# Side-chain replacements in a nanobody designed against a DUF5615 protein

The target is a DUF5615 domain-containing protein from Micromonosporaceae. The site lies toward the C-terminal end of the sequence shown, where a helix leads through a loop into a short strand.

Target sequence: MTGLLLGEMYPPSLAQQLRDAGHDAVAVLDIEVGLASKTDEDVLAWAARNNRCVVTENVADFLRLAHQGAGHAGLILVTRRRFPRTRSGLHRLGKALTDFLSTETPPGRDQILWLPDS

Starting binder, a 120-residue nanobody (VHH): QVQLVESGGALVQPGGSLRLSCAASGRTLSIYSMRWYRQAPGKEREWVAYINFRKDYILYEDSVKGRFTISRDDARNTVYLQMNSLKPEDTAVYYCAAGAWEGNIWYLYWGQGTQVTVSS

Computed backbone of the complex, before any changes:
């Protein structure tokens, strides 16, 4: 199962919600991960080395990095319009991630998912 | 690119049965997970049933469990929803959807829907 790395725009509690649902997830903002001050390039490189799929709403930056041939262990793109960073929006995001991961093959090497609603 | 066309929607009395079909063209459905959704007037679209491409994983929304059965016939490139013991609450436009990885991008394709009305 592919592990997830939640981008810096997401709280560690979202990673906990995913772990409570049985998925391997950590956040850039988790203290033990140590990525809180790192660039998007550093985050993507770390995720690739650690075989983790990045979840981010920084769509343009991560698509540019992926297009430049950096290689990655999967990328899940989230739009803020569909999943605002409110309490309810983050809960719906956690549910949409869980629903996809429990029914479909998660993104693998160089694969990109535009996250649909549940 | 796959195109999906639903059919079989009709007016039916409570307690009746219907079989919806979702016929695909453009590509075979063999690699696609298939879903049925429904949308009642004034409500958001809701998921109803799921079947993976191998046919070994099937899920249903709680309110339809035991009454609806999703199936697929890959030789006919068609997915079905058998709906038994129909209730007025099942009245909706029913949509099928097909999802798969096509190379490095995951795609979800939608049909245009078929109307089911359960009424005396």
């Amino acid at each position: 199962m592919t592990g997830l790395l939640l981008g810096e725009m997401y709280p560690p509690s979202l990673a906990q919600q995913l772990r409570d649902a049985g998925h391997d997830a950590v956040a850039v903002l988790d203290i033990e991960v140590g990525l809180a001050s790192k660039t998007d390039e550093d985050v993507l490189a770390w995720a690739a080395r650690n075989n983790r799929c990045v979840v981010t709403e920084n769509v343009a930056d991560f698509l540019r990095l992926a297009h430049q041939g950096a290689g990655h262990a999967g990328l899940i793109l989230v739009t803020r319009r569909r999943f605002p960073r409110t309490r309810s929006g983050l809960h719906r995001l956690g549910k949409a991630l869980t629903d996809f991961l429990s029914t479909e093959t998660p993104p693998g090497r160089d694969q990109i998912l535009w996250l649909p609603d549940s | 690119q796959v195109q999906l066309v639903e059919s079989g929607g009709a007016l039916v009395q409570p307690g009746g049965s219907l079989r919806l079909s979702c016929a695909a063209s453009g590509r075979t459905l063999s690699i696609y997970s298939m879903r049925w959704y429904r949308q009642a007037p004034g409500k958001e679209r809701e998921w109803v049933a799921y079947i993976n491409f191998r046919k070994d994983y099937i899920l249903y929304e709680d309110s339809v469990k035991g009454r609806f059965t999703i199936s697929r016939d890959d030789a006919r490139n068609t997915v079905y929803l058998q709906m038994n013991s129909l209730k007025p609450e099942d009245t909706a436009v029913y949509y099928c959807a097909a999802g798969a990885w096509e190379g490095n991008i995951w795609y979800l394709y939608w049909g245009q829907g078929t109307q089911v009305t359960v009424s005396s």

All structures and effects on binding described here are computed predictions, not laboratory measurements. Residues are numbered sequentially along each chain rather than by an antibody scheme.

In the starting binder, S33 and R35 of CDR1 meet target E104 with a hydrogen bond and a salt bridge, respectively, while Y50 of CDR2 lies against target T103. In CDR3, W101, G103 and N104 follow the target's loop and strand, and W106 rests on target F100, E104 and L113. Each trial modifies the parent, meaning the best design so far.

## 1. W101Y

W101Y makes predicted binding far weaker. In the parent, this CDR3 tryptophan hydrogen-bonds to the backbone of target T105 and lies against P107, Q111 and I112. With tyrosine, no reliable complex is obtained. The smaller ring probably cannot cover the same surface while placing its donor where the indole NH sits.

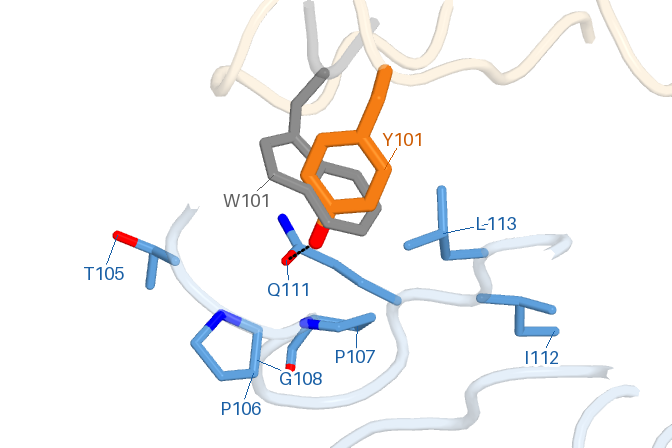
Binder replacement W101Y, with the old side chain in gray, the new one in orange and target residues, including T105, P107, Q111 and I112, in blue. Throughout, dashed lines are the polar contacts of just the one model drawn; a bond that most other predictions lack is treated as absent in the text.

## 2. Y50L

Y50L yields a binder that is predicted to grip the target more firmly than the parent does. This CDR2 position gives up its hydrogen bond to the backbone of target T103 but still packs against that residue. Elsewhere, binder R35 and Y37 gain hydrogen bonds to the backbone of target D117, and binder W47 settles against D117. The smaller leucine may let the nanobody move toward the target's C-terminal tail. Y50L is carried forward.

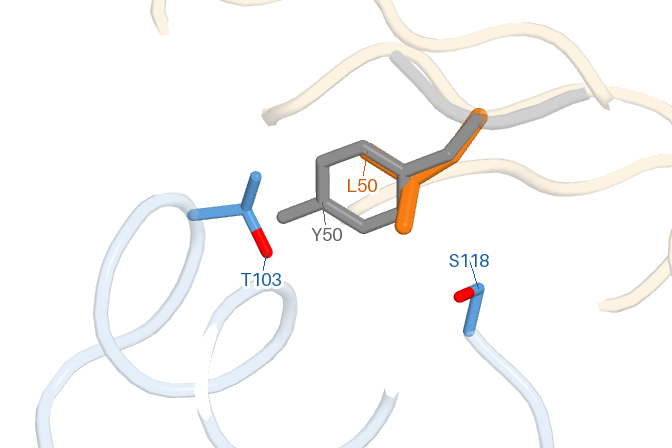
Y50L beside target T103 and S118, with the old binder laid onto the new pose.

## 3. N104Y and W106Y

Relative to the parent, N104Y with W106Y makes the nanobody a far poorer predicted binder. Both CDR3 residues of the parent form backbone hydrogen bonds with target I112. Binder N104 also touches target D110 and Q111, while W106 covers target F100, E104, L113 and P116. The variant cannot be placed with confidence, and the effects of the two replacements cannot be separated.

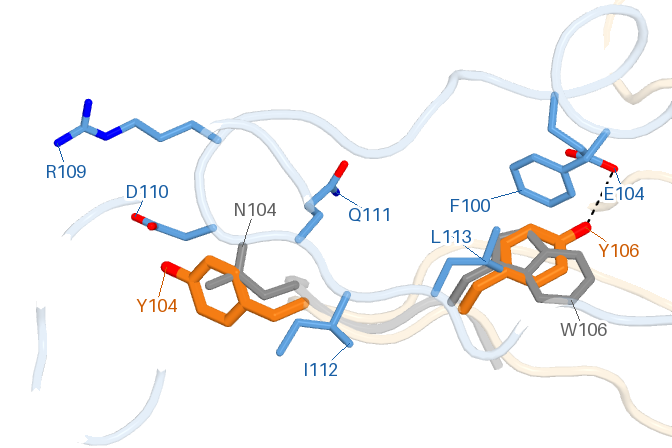
N104Y and W106Y among target residues including F100, D110, Q111, I112 and L113.

## 4. G99K and W106F

Together, G99K and W106F make modelled binding much weaker. Binder G99, in CDR3, only grazes target E104, and the variant has no dependable pose in which to look for a new salt bridge. Lysine may be too large for a glycine position, or phenylalanine may cover too little of the patch around target F100 and L113.

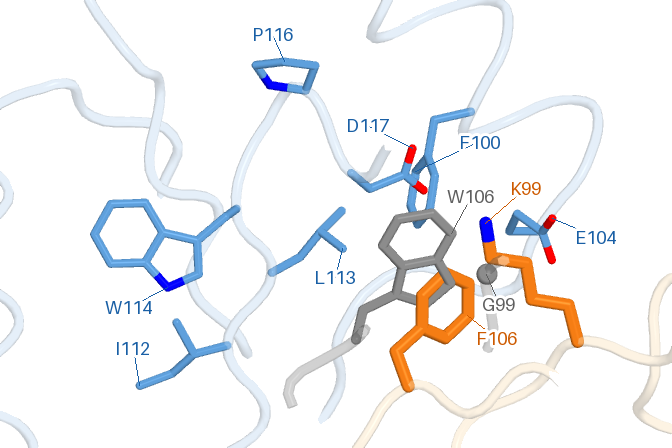
G99K and W106F near target F100, E104, L113 and P116.

## 5. Y57F and I105A

Y57F with I105A yields a binder expected to hold the target far less firmly than the parent does. Binder Y57, in CDR2, lies on S102 and T103 of the target helix, and binder I105, in CDR3, leans on target I112. The replacements remove a hydroxyl from one and most of a hydrophobic side chain from the other. No convincing complex results, and either loss could be responsible.

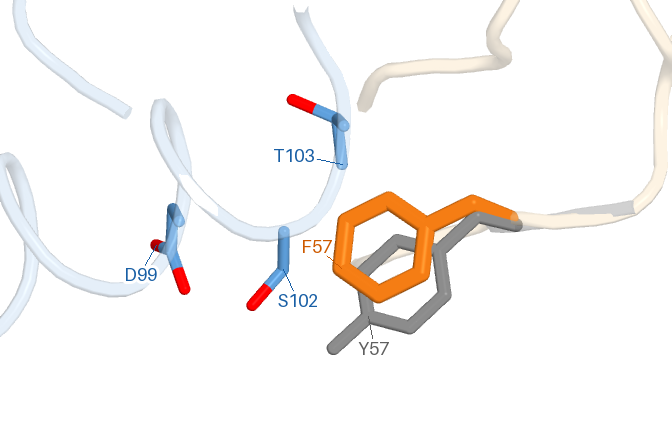
Y57F beside target D99, S102 and T103, with the variant laid onto the parent's pose.

## 6. G103A

Compared with the parent, G103A makes the nanobody a poorer binder in the prediction. Glycine and alanine both hydrogen-bond through their backbone to target Q111, so the contacts do not explain the decline. One possibility is that this part of CDR3 prefers a backbone shape more accessible to glycine.

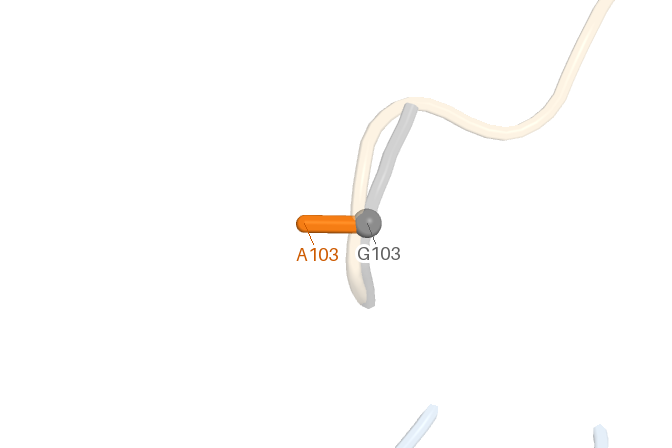
G103A in the binder, with no target residue close enough to be drawn.

## 7. W106V

W106V makes computed binding far weaker. The parent's indole spreads across target F100, E104, L113 and P116, whereas the valine variant finds no well-defined placement. This single replacement suggests that hydrophobicity alone is insufficient, and that the largely nonpolar patch needs a broad side chain.

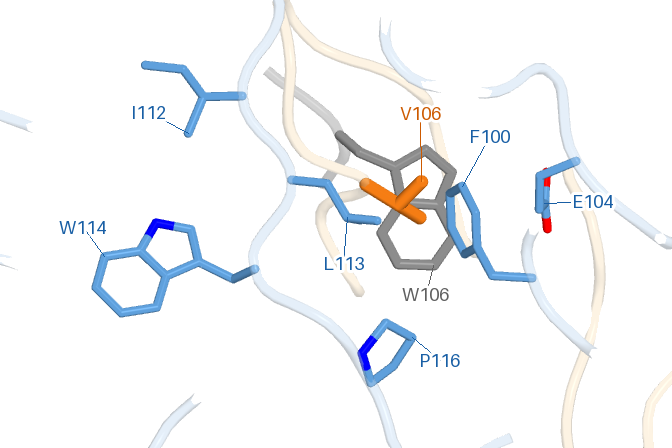
W106V near target F100, E104, L113 and P116, with the variant superimposed on the parent's pose.

## 8. R35I

R35I yields a binder with a much looser predicted grip than the parent's. The CDR1 arginine forms a salt bridge with target E104 and a hydrogen bond to the backbone of D117. An isoleucine side chain can make neither, which probably explains why the variant lacks a credible pose.

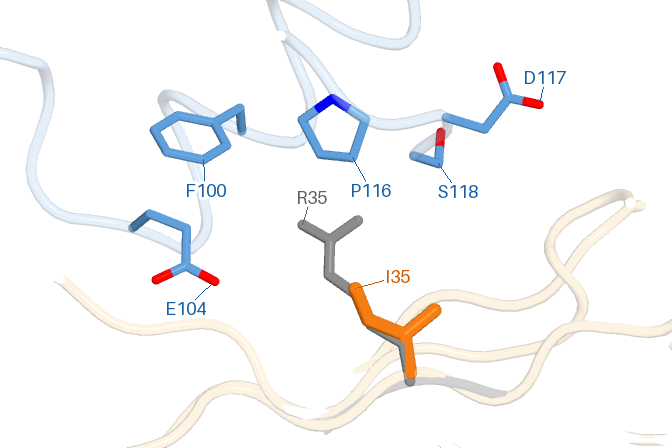
R35I near target E104, D117 and S118, with the variant laid onto the parent's pose.

## 9. L108Q

Relative to the parent, L108Q is predicted to make the nanobody a far poorer binder. This CDR3 leucine only brushes target P116, yet the glutamine variant cannot be positioned reliably. So marginal a contact does not account for the result; the leucine may instead help support the shape of CDR3.

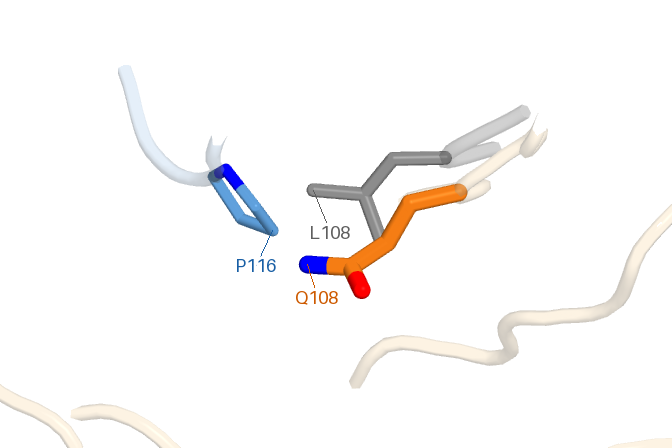
L108Q beside target P116.

## 10. R35K

R35K makes predicted binding much weaker. Lysine keeps the salt bridge with target E104 but loses the hydrogen bond to the D117 backbone. Binder Y37 also loses its bond to that backbone, and binder W47 leaves target D117 and S118. Positive charge alone thus appears insufficient: arginine's longer reach and branched guanidinium group may let it engage the glutamate and the tail at once.

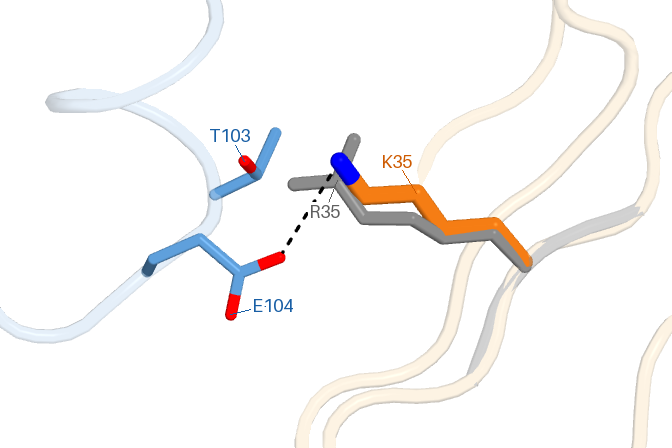
R35K beside target T103 and E104, with the old binder laid onto the new pose.

## 11. N52S and W101N

N52S with W101N yields a binder modelled to grip the target far less firmly than the parent does. Binder N52, in CDR2, touches target T103, while W101 bonds to the target T105 backbone and covers P107, Q111, I112 and L113. The variant's placement is uncertain. Loss of the indole is a plausible cause given trial 1, although N52S may contribute.

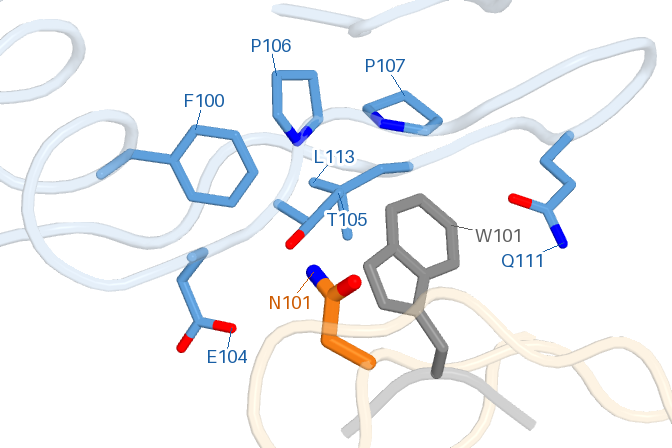
W101N among target residues including T105, P107, Q111 and L113.

## 12. N104W

Against the parent, N104W makes the nanobody a much poorer predicted binder. The backbone hydrogen bond with target I112 survives, but the residue now lies against I112 instead of target D110 and Q111. Binder R35 also loses its bond to the target D117 backbone. A bulky ring seems ill suited to this polar part of the target and may shift the whole binder.

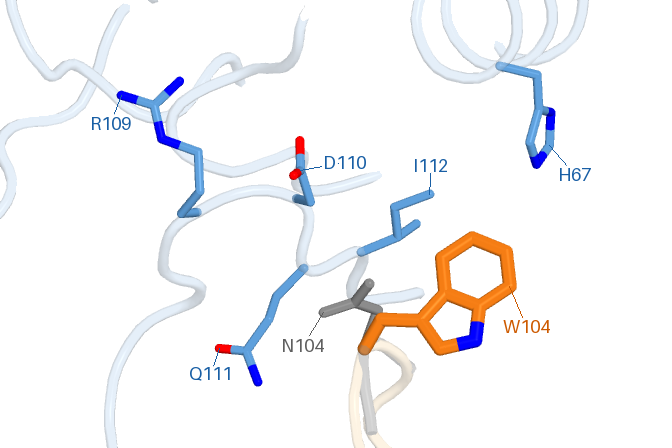
N104W near target H67, R109, D110, Q111 and I112.

## 13. M34V and K55G

Together, M34V and K55G make predicted binding far stronger. Neither binder position, in CDR1 and CDR2 respectively, has a persistent target contact before or after. Binder R35 loses its bond to the target D117 backbone and binder N52 leaves target T103, so the contacts do not explain the gain. The replacements may act through loop shape or internal packing, and neither can be credited alone. Both are carried forward.

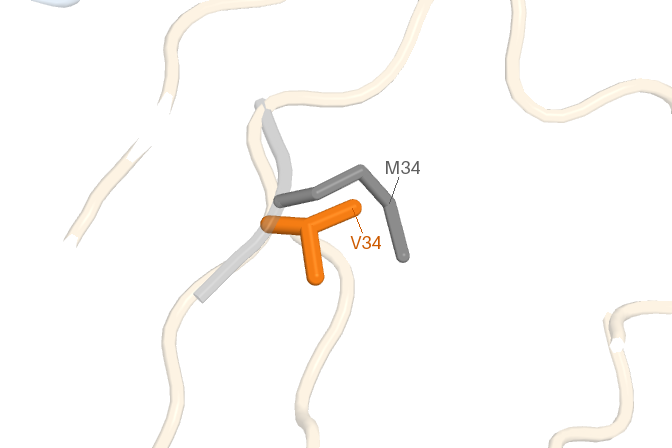
M34V in the binder, with no target residue near enough to appear.

## 14. R35T and Y57R

R35T with Y57R yields a binder expected to hold the target much less firmly than the parent does. In this parent, R35 pairs with target E104 and both touches S118 and bonds to its backbone, while Y57 rests on target S102 and T103. No trustworthy complex emerges for the variant. Losing the arginine at position 35 is a likely cause in light of trials 8 and 10, but the effect of Y57R is not isolated.

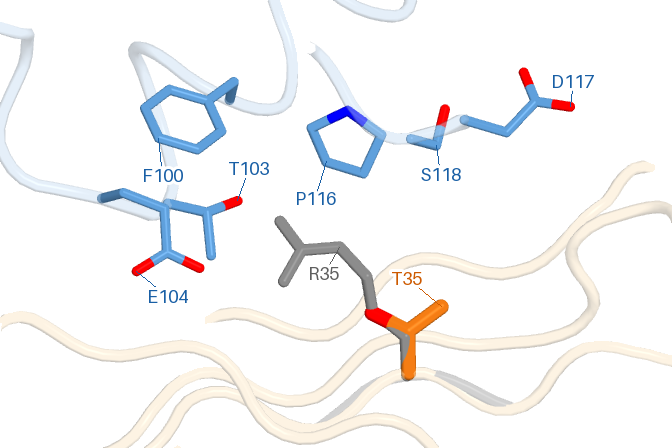
R35T near target E104, D117 and S118, with the variant superimposed on the parent's pose.

## 15. W101F and W106Y

Relative to the parent, W101F with W106Y makes the nanobody a far poorer binder as modelled. Both positions stay aromatic, but the pose is unresolved. Phenylalanine has no side-chain donor for the target T105 backbone, and the smaller rings offer less surface to target P107 and F100, respectively. The result fits a preference for tryptophan, without showing how much each position contributes.

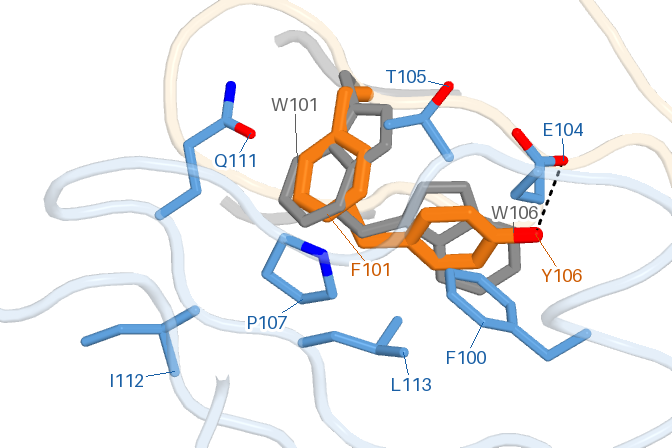
W101F and W106Y among target residues including F100, T105, P107 and L113.

## 16. Y57K

Y57K makes computed binding stronger. Tyrosine touches target S102 and T103, whereas lysine touches only T103. Meanwhile, binder L59 gains contact with target T103, and binder W101 with target L113. No salt bridge to the lysine appears, so the benefit may come from a slimmer, more flexible side chain letting other residues settle closer. Y57K is carried forward.

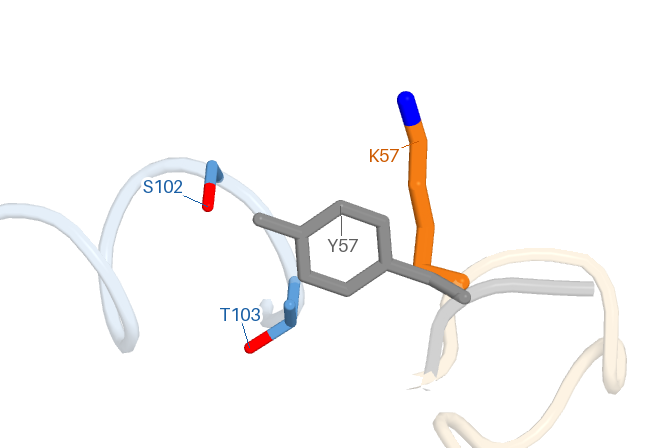
Y57K beside target S102 and T103.

## 17. S33D

S33D yields a binder predicted to grip the target far less firmly than the parent does. The CDR1 serine hydrogen-bonds to target E104, and the aspartate variant gives no reliable complex. Exchanging a hydroxyl donor for a carboxylate probably both removes that bond and repels the glutamate.

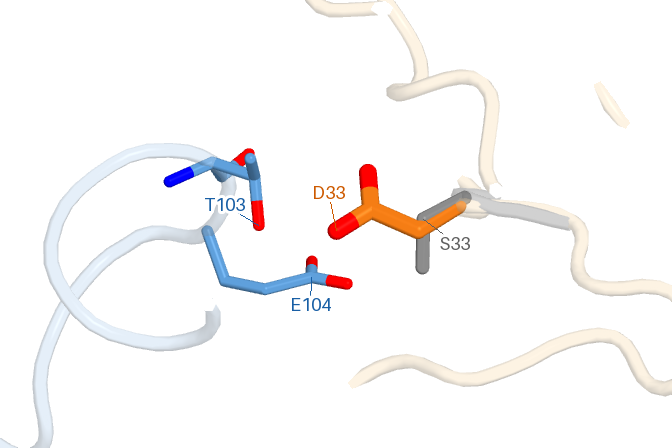
S33D beside target T103 and E104, with the variant laid onto the parent's pose.

## 18. N104D

Relative to the parent, N104D leaves the nanobody a roughly equivalent predicted binder. Aspartate keeps the backbone hydrogen bond with target I112 and the contact with D110. It loses contact with target Q111, and binder R35 loses its bond to the target S118 backbone. Set beside N104W, this suggests that size matters more than charge here. The parent is retained.

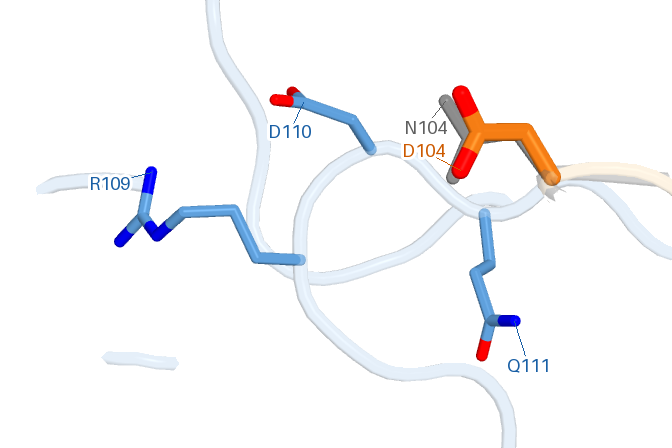
N104D beside target R109, D110 and Q111.

## The best design

The best design comes from trial 16 and carries M34V, Y50L, K55G and Y57K. It is predicted to bind far better than the starting nanobody, and its interface is modelled with confidence.

Final sequence: QVQLVESGGALVQPGGSLRLSCAASGRTLSIYSVRWYRQAPGKEREWVALINFRGDKILYEDSVKGRFTISRDDARNTVYLQMNSLKPEDTAVYYCAAGAWEGNIWYLYWGQGTQVTVSS

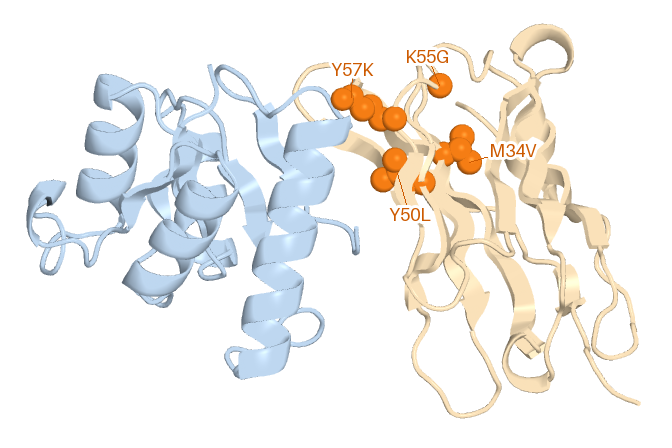
The whole final complex, with the target in pale blue, the binder in pale orange and the side chains that differ from the start as orange spheres.

## What the target wants from a binder

The predictions favor tryptophans at binder positions 101 and 106. W101 combines a hydrogen bond to the target T105 backbone with packing across the loop and strand, and W106 covers the patch around target F100 and L113. Between them, the CDR3 backbone bonds to target Q111 and I112, with glycine preferred at 103 and a compact polar residue, asparagine or aspartate, at 104.

Opposite target E104, the predictions favor a small hydrogen-bond donor, serine, at binder position 33 and arginine specifically at 35. That arginine also joins framework residues Y37 and W47 in holding the target tail at D117 and S118. CDR2 is more open to change: around target T103, leucine at binder position 50 and lysine at 57 each fare better than tyrosine. Positions with little or no target contact matter too, with binder L108 and the pairing of V34 with G55 both favored.

The changes to avoid, according to the predictions, are smaller side chains at binder positions 101 and 106, a bulky ring at 104, an acid at 33 and loss of the arginine at 35, even to lysine.